Designing a minibinder for a mycobacterial alanine and proline rich membrane protein

Target, an alanine and proline rich membrane protein from Mycobacteriaceae (possibly a single domain): MWTWWQARPPRYDEATQAAAADAACAAYTQVRAGVETNTHLAPPGGDSDVTGVLAVAANARVALTGGGQYLLDILDPATPPELAAPIRQFGTKLMQFGTAATAGAPDGDPGQQALKRDLDVLDATIDRLCH

Starting binder: VDFDDDDDEEEVDALLDFAIDALADLVEDAGNNPAFVSLLSLARFAAKSPNNFVKYLTAKNVLQVVYAYYYGGGDDDVDKDYKVGF

Computed backbone of the complex, before any changes:
């Protein structure tokens, strides 16, 4: 009987896995750049321009949630697990951060600070895996 | 907000389309302020997402800006902690 002691073949060949890894790293790089830009905006009219402050906050929140979801959507099943896991965590935490901010969590909130630290660690991990 | 697939998807798409239209009018009225132009671009990108929750959050954030623009920014709950860096 072949079925119960047989070594399982890899689900995807190496070329398919490599292509999926390249696509995952490219998407990560794009989302990281978009989040970096949109979380460092300054209101054109300064802190007293309430509408401008809201617009800058909206840019950040939308980039975080949209960027996070994009990473989760594009993550191919063939992506090597050691790359896929931290990217999935990164995308999920981007969405958690943006969702909590939309619900009113301030930057000083302990949960938001913990998410920032976790995202920094994941960023370093993914950067190492993609280079 | 209820995220059941059928009726909620149509409602969220309509809400986001309304929000985008209102923001587009705001951009013209505000003389192409860069923060509003950038937000309009992000909202249009989010409208292509299959994720209703992302679309809803986008619409909520856009409408908050539109409301503040026309009614003088009366949202006292606005978190001034808009600087979010890694």
């Amino acid at each position: 009987m072949w079925t119960w002691w047989q070594a399982r073949p890899p689900r995807y060949d190496e070329a398919t896995q490599a292509a999926a890894a390249d696509a995952a790293c490219a998407a990560y790089t794009q989302v990281r750049a978009g989040v970096e830009t949109n979380t460092h905006l300054a209101p054109p009219g300064g802190d007293s321009d309430v509408t401008g402050v809201l617009a800058v906050a909206a840019n950040a929140r939308v980039a975080l949630t949209g960027g996070g979801q994009y990473l989760l959507d594009i993550l191919d099943p063939a992506t090597p697990p050691e790359l896929a896991a931290p990217i999935r965590q990164f995308g999920t935490k981007l969405m958690q951060f943006g969702t909590a901010a939309t619900a009113g969590a301030p930057d000083g909130d302990p949960g938001q600070q913990a998410l920032k630290r976790d995202l920094d660690v994941l960023d370093a991990t993914i950067d190492r895996l993609c280079h | 907000v209820d995220f059941d697939d059928d009726d909620d998807e149509e409602e969220v798409d309509a809400l986001l389309d309304f929000a985008i239209d209102a923001l587009a009018d705001l951009v013209e009225d505000a003389g192409n302020n860069p923060a509003f132009v950038s937000l309009l671009s992000l909202a249009r990108f989010a409208a292509k997402s299959p994720n209703n929750f992302v679309k809803y959050l986008t619409a909520k954030n856009v409408l908050q800006v539109v409301y503040a623009y026309y009614y003088g920014g009366g949202d006292d709950d606005v978190d001034k902690d808009y600087k979010v860096g890694f």

Every structure and binding outcome here comes from computation rather than experiment.

1. Judge the p.Pro50Ser variant: does binding to the target drop from that of the starting design? Prediction: No, it climbs. In the loop before binder helix 3, proline and serine both only graze target Asp73, while binder Leu42 loses its packing on target Val62. These contacts do not explain the gain, though serine may help by freeing the backbone and offering a hydroxyl near the acid. Ser50 is carried forward.

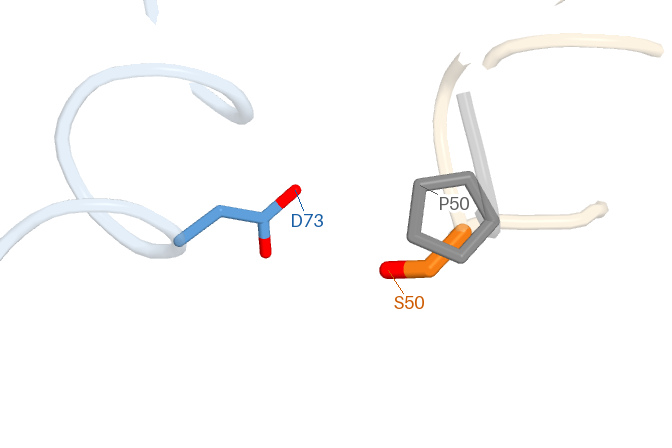
Binder p.Pro50Ser beside target Asp73, with the old side chain gray, the new one orange and target residues blue. These views use one predicted model apiece and draw its polar contacts as dashes; the text follows the consensus of the predictions, so the two can differ.

2. What binding outcome is expected for p.Leu39Lys, relative to the best design so far? Prediction: Likely much impaired. Leu39, in binder helix 2, packs against target Ala58 and Asn59 and hydrogen bonds to Asn59 through its backbone. With lysine, no reliable bound arrangement emerges, perhaps because a charge is costly to bury there.

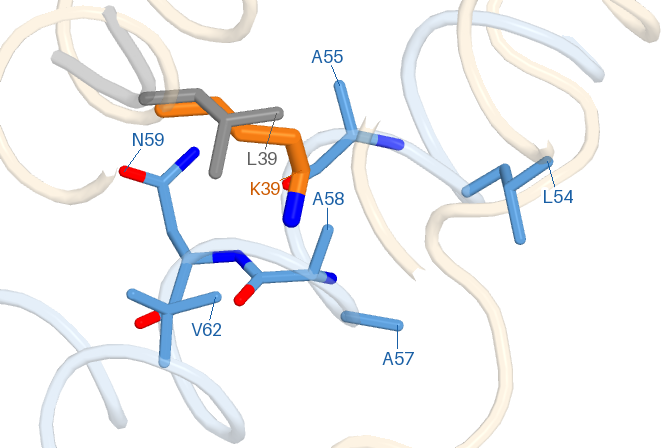
The p.Leu39Lys variant laid onto the earlier pose, near target Ala58, Asn59 and Val62.

3. Is the binder worse after p.Leu42Val than the best design so far? Prediction: Yes, it binds far worse. Leu42, in binder helix 2, rests on target Asn59 and Ala63, whereas valine rests on Asn59 and Val62. Binder Ala35 and Val84 gain packing on target Pro44 and Thr39, respectively, without making up the loss. Valine's shorter reach and lower helix propensity may both matter.

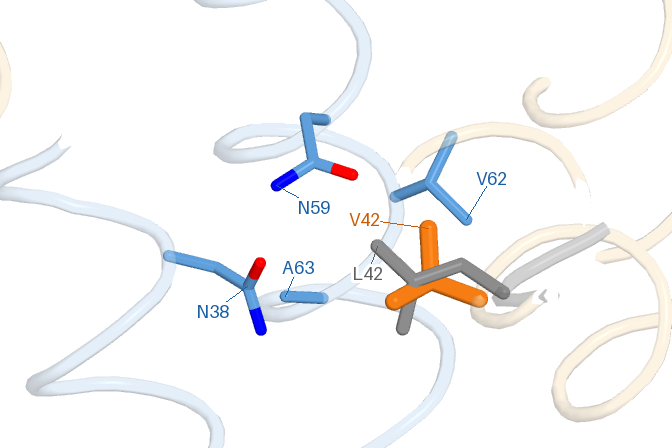
Binder p.Leu42Val with target Asn38, Asn59, Val62 and Ala63.

4. Consider p.Leu39Thr. Does it raise, lower or preserve binding? Prediction: It lowers it sharply. Leucine's fit against target Ala58 and Asn59 gives way to an uncertain placement of the binder. Threonine is uncharged, so charge alone cannot account for this position's sensitivity. It is probably too short and polar to substitute for leucine.

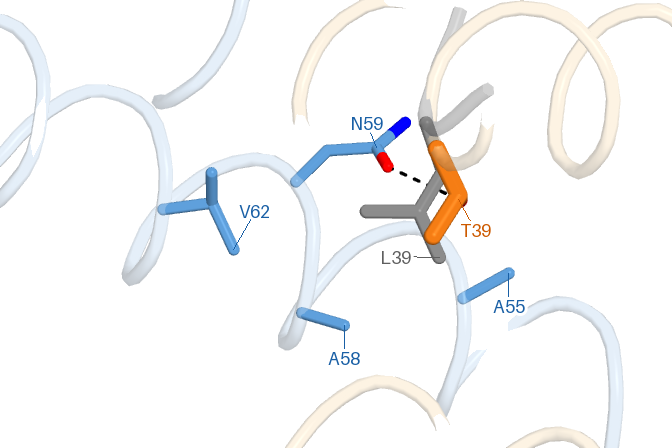
Binder p.Leu39Thr with target Ala55, Ala58, Asn59 and Val62.

5. Judge the p.Leu39Gln variant: does binding drop? Prediction: Yes, steeply. Glutamine has the length to span leucine's place over target Ala58 and Asn59, yet the complex again cannot be modelled with confidence. Lysine, threonine and glutamine all add polarity and lose leucine's shape, suggesting that this spot needs well-fitted nonpolar bulk.

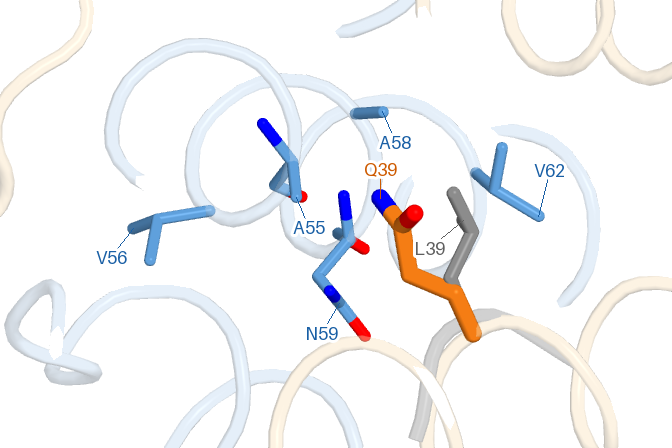
The p.Leu39Gln variant laid onto the earlier pose, near target Ala55, Ala58 and Asn59.

6. How is p.Asn33Arg expected to compare with the best design so far? Prediction: Binding is likely impaired. Asn33, in the loop before binder helix 2, just brushes target Pro44. Arginine forms a salt bridge with target Asp49, and binder Leu42 regains target Val62. The added contacts leave the decline unexplained, although exposed salt bridges often contribute little because water competes for both charges.

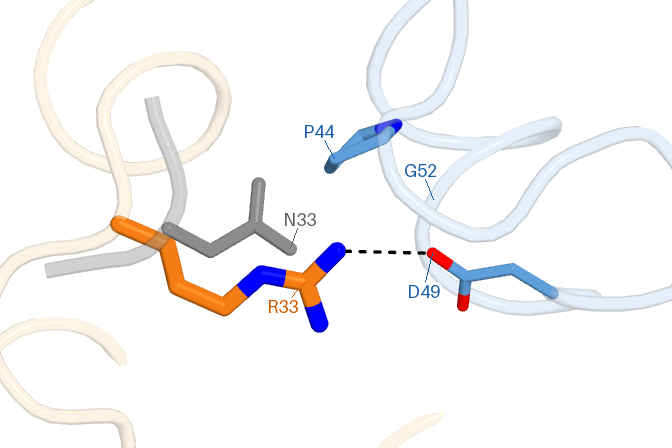
Binder p.Asn33Arg with target Pro44, Asp49 and Gly52.

7. Does p.Val54Ile make a worse binder than the best design so far? Prediction: Yes, a much worse one. Val54, in binder helix 3, packs on target Thr65 and Gln69. Isoleucine keeps both and reaches target Met95, while binder Leu42 picks up target Val62. No lost contact accounts for the result, but the extra methyl group may crowd a site that valine already fills.

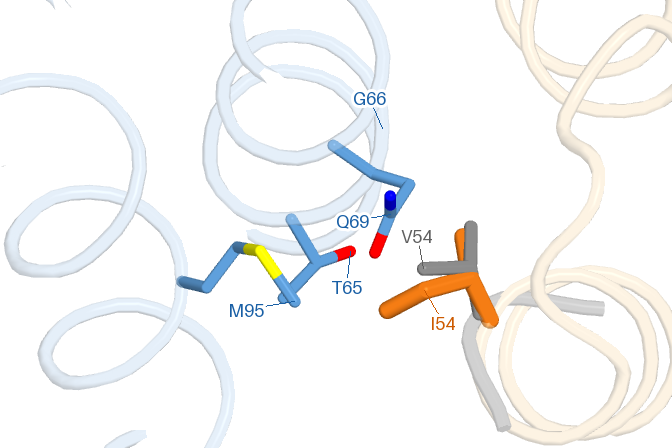
Binder p.Val54Ile with target Thr65, Gly66, Gln69 and Met95.

8. Consider p.Asp81Ile. Does it raise, lower or preserve binding? Prediction: It lowers it greatly. Asp81, in binder helix 4, packs on target Pro106 and hydrogen bonds to the backbone of target Asp107. Isoleucine's side chain cannot hydrogen bond, and it only skims target Ala57, Arg61 and Ala101. Binder Tyr82 also loses target Ala57, although Leu42 gains target Val62. Aspartate may help position the binder's tail.

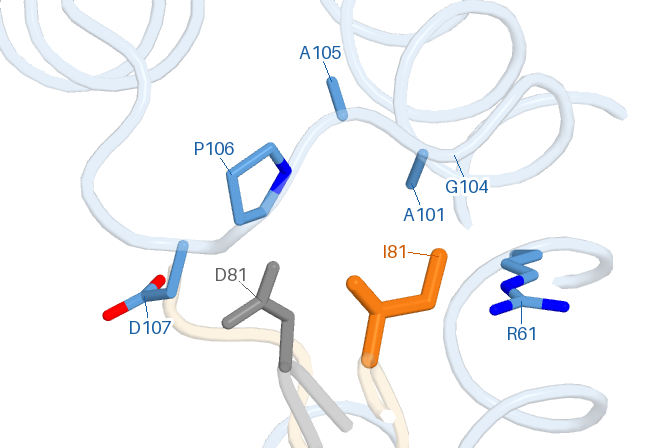
Binder p.Asp81Ile near target Arg61, Ala101, Pro106 and Asp107.

9. Judge the p.Lys83Arg variant: does binding drop? Prediction: No, it climbs. Lys83, in the binder's C-terminal loop, has only a glancing contact with target Asp47. Arginine packs on target His40 and makes a backbone hydrogen bond with target Lys116, and binder Leu42 recovers target Val62. The charge is unchanged, so the benefit may come from arginine's broad, flat end or a repositioned tail. Arg83 joins Ser50 in the best design so far.

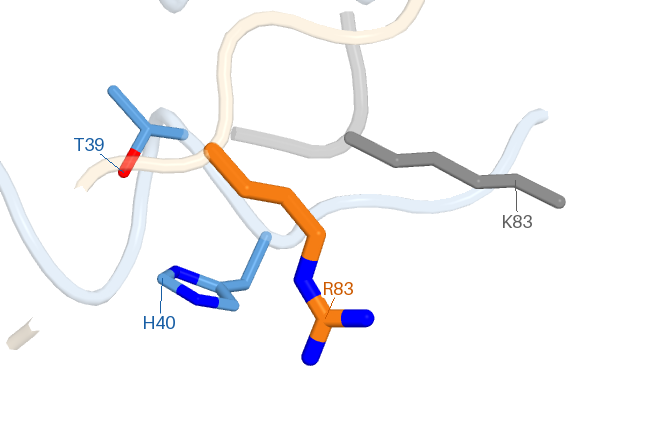
Binder p.Lys83Arg near target Thr39 and His40, with the old binder laid onto the new pose.

10. What outcome is expected for p.Gly73Trp, relative to the best design so far? Prediction: Binding is likely severely impaired. Gly73, in the loop after binder helix 3, lightly touches target Val50. Tryptophan, for all its size, merely grazes target Val50 and Leu54. The contacts offer little explanation, but the loop may need backbone angles that glycine adopts most easily.

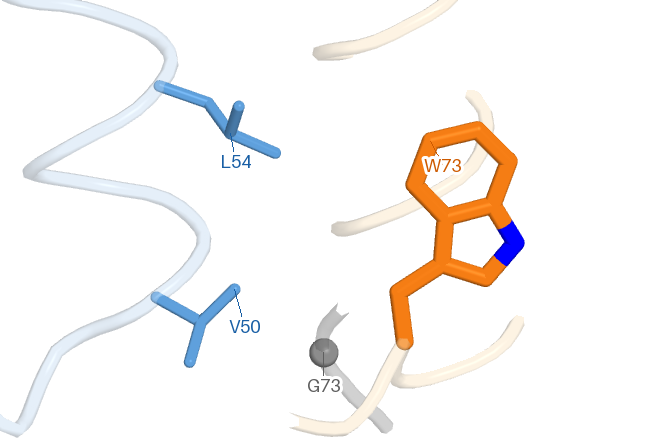
Binder p.Gly73Trp with target Val50 and Leu54.

11. Is the binder worse after p.Asp75Ser than the best design so far? Prediction: Yes, it binds far worse. Asp75, in the same binder loop, has no consistent contact with the target, and serine scarcely meets target Val50. Binder Asp81, however, loses its packing on target Asp107. The effect may be indirect, with aspartate helping to set the path into helix 4.

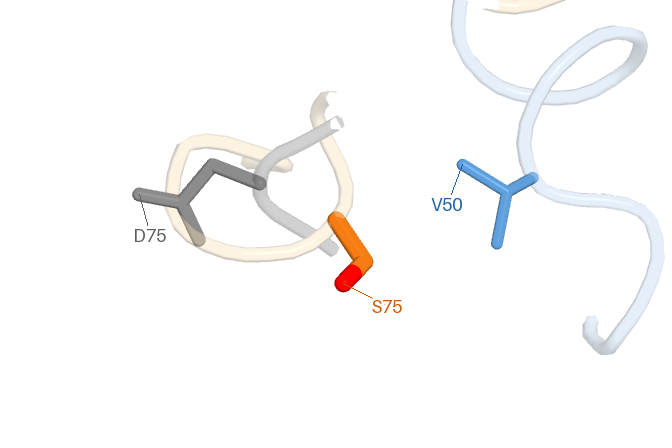
Binder p.Asp75Ser near target Val50, with the old binder laid onto the new pose.

12. Consider p.Thr58Leu. Does it raise, lower or preserve binding? Prediction: It lowers it substantially. Thr58, in binder helix 3, sits against target Val62. Leucine might seem a natural partner for valine, but the variant yields no dependable model of the complex. The helices may lie too close here for a longer side chain.

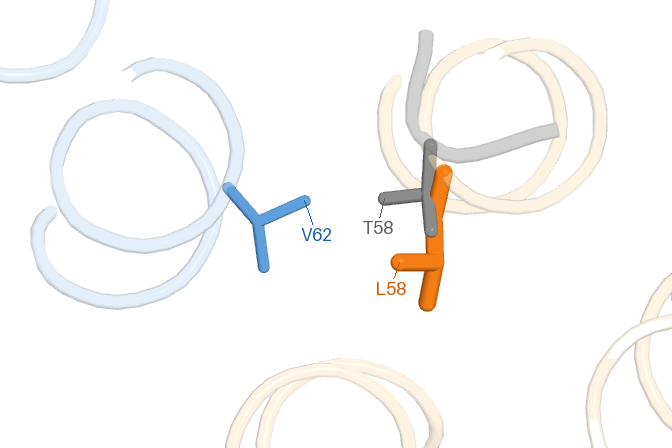
Binder p.Thr58Leu beside target Val62.

13. Judge the p.Val84Trp variant: does binding drop? Prediction: Yes, it drops. Val84, in the binder's C-terminal loop, packs on target Val35. Tryptophan instead lies against target Ala60, Arg61, Leu64, Phe97, Ala101, Asp107 and Lys116. It also hydrogen bonds to target Asp107, and its backbone pairs with that of target Thr39. This richer network does not explain the decline, though accommodating the ring may strain the tail.

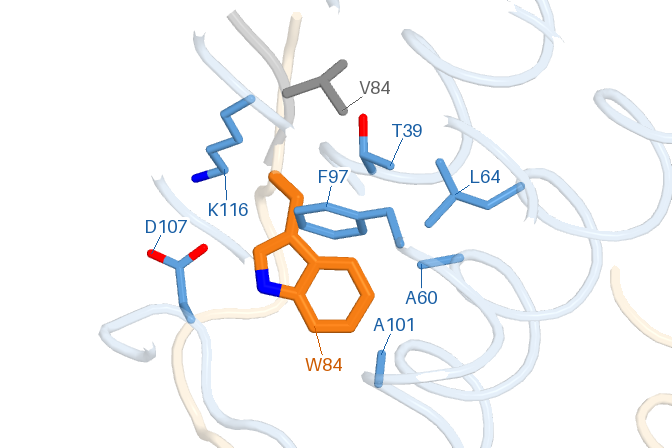
Binder p.Val84Trp among target Thr39, Ala60, Leu64, Phe97, Ala101, Asp107 and Lys116.

14. How is p.Tyr82Phe expected to compare with the best design so far? Prediction: Binding is likely comparable. Tyr82, in binder helix 4, packs on target Ala57 and Ala60. Phenylalanine shifts to Ala60 and Ala101, and binder Asp81 loses its packing on target Asp107. Either ring can cover these small nonpolar residues, and the hydroxyl appears dispensable. Tyrosine is retained.

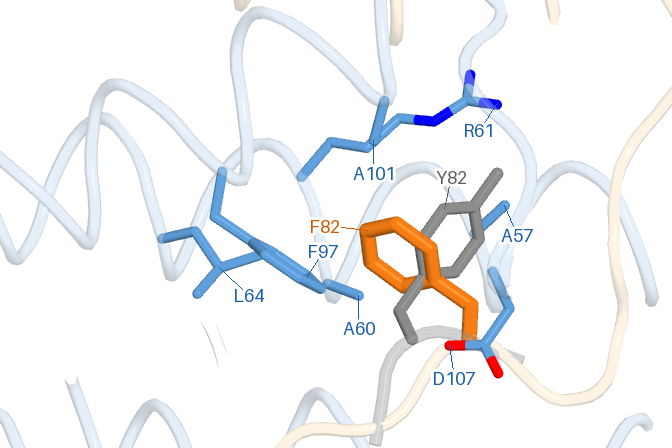
Binder p.Tyr82Phe near target Ala57, Ala60 and Ala101.

15. Does p.Phe53Trp make a worse binder than the best design so far? Prediction: No, it binds about the same. Phe53, in binder helix 3, packs on target Thr99, which tryptophan touches only lightly. The larger ring seems to be tolerated without finding more surface to cover. Phenylalanine stays.

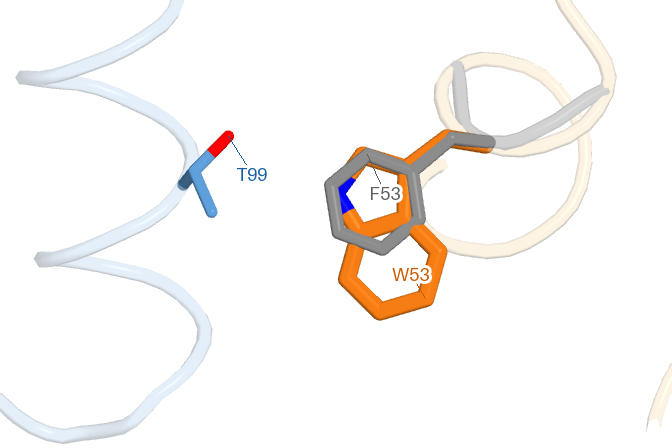
Binder p.Phe53Trp beside target Thr99.

16. Consider p.Ala35Ile. Does it raise, lower or preserve binding? Prediction: It raises it. Ala35, in binder helix 2, makes a backbone hydrogen bond to target Asn59. Isoleucine keeps that bond and adds packing on target Leu41, Pro44, Ala55 and Val56, apparently filling a hydrophobic hollow that alanine leaves open. Binder Ala68 gains packing on target Thr51, while binder Asp81 and Tyr82 lose theirs on target Asp107 and Ala57, respectively. Ile35 is carried forward.

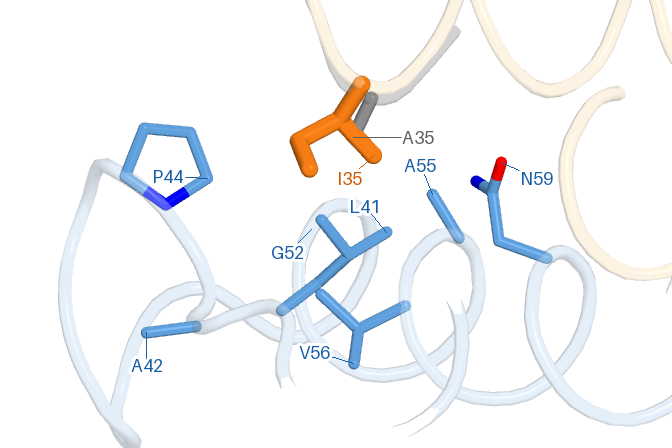
Binder p.Ala35Ile with target Leu41, Pro44, Ala55, Val56 and Asn59.

The best design overall is p.Ala35Ile/p.Pro50Ser/p.Lys83Arg. It has a confidently modelled interface and is predicted to bind far better than the starting design.

Final binder: VDFDDDDDEEEVDALLDFAIDALADLVEDAGNNPIFVSLLSLARFAAKSSNNFVKYLTAKNVLQVVYAYYYGGGDDDVDKDYRVGF

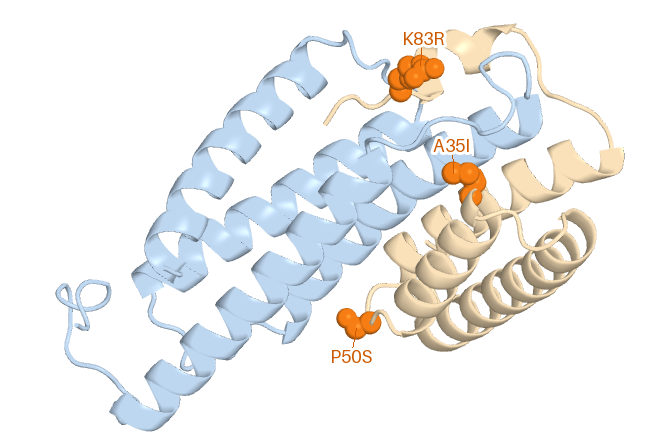
The final complex, with the target pale blue, the binder pale orange and side chains that differ from the start as orange spheres.

The predictions favor an interface carried by binder helices 2 and 3. Helix 2 supplies nonpolar bulk: Ile35 in the hollow by target Leu41 and Val56, Phe36 on Thr51 and Ala55, Leu39 and Leu42 along the stretch from Ala58 to Ala63, and Phe45 on Tyr70. Target Asn59 hydrogen bonds with binder Ser38 and the backbone at positions 35 and 39. In the following loop, polar Ser50 and Asn51 hydrogen bond to target Asp73 and Gln69, respectively.

Helix 3 appears to need compact side chains at Val54 and Thr58, while position 53 accepts phenylalanine or tryptophan. Binder Leu57 packs on target Thr99 and Thr102, and binder Asn61 hydrogen bonds to target Arg61 and Thr102. Binder Val65, Ala68 and Tyr69 cover the patch of target Thr51, Leu54 and Ala55. Farther along the binder, the predictions favor Gly73, Asp75, Asp81, Arg83 and Val84, with tyrosine or phenylalanine at 82, although this tail lies outside the confidently modelled final interface.

The changes they disfavor are polar residues at binder position 39, valine at 42, larger side chains at 54 and 58, arginine at 33 and tryptophan at 73 or 84. Extra contacts alone are a poor guide, and added bulk seems to pay where the target has nonpolar space to receive it.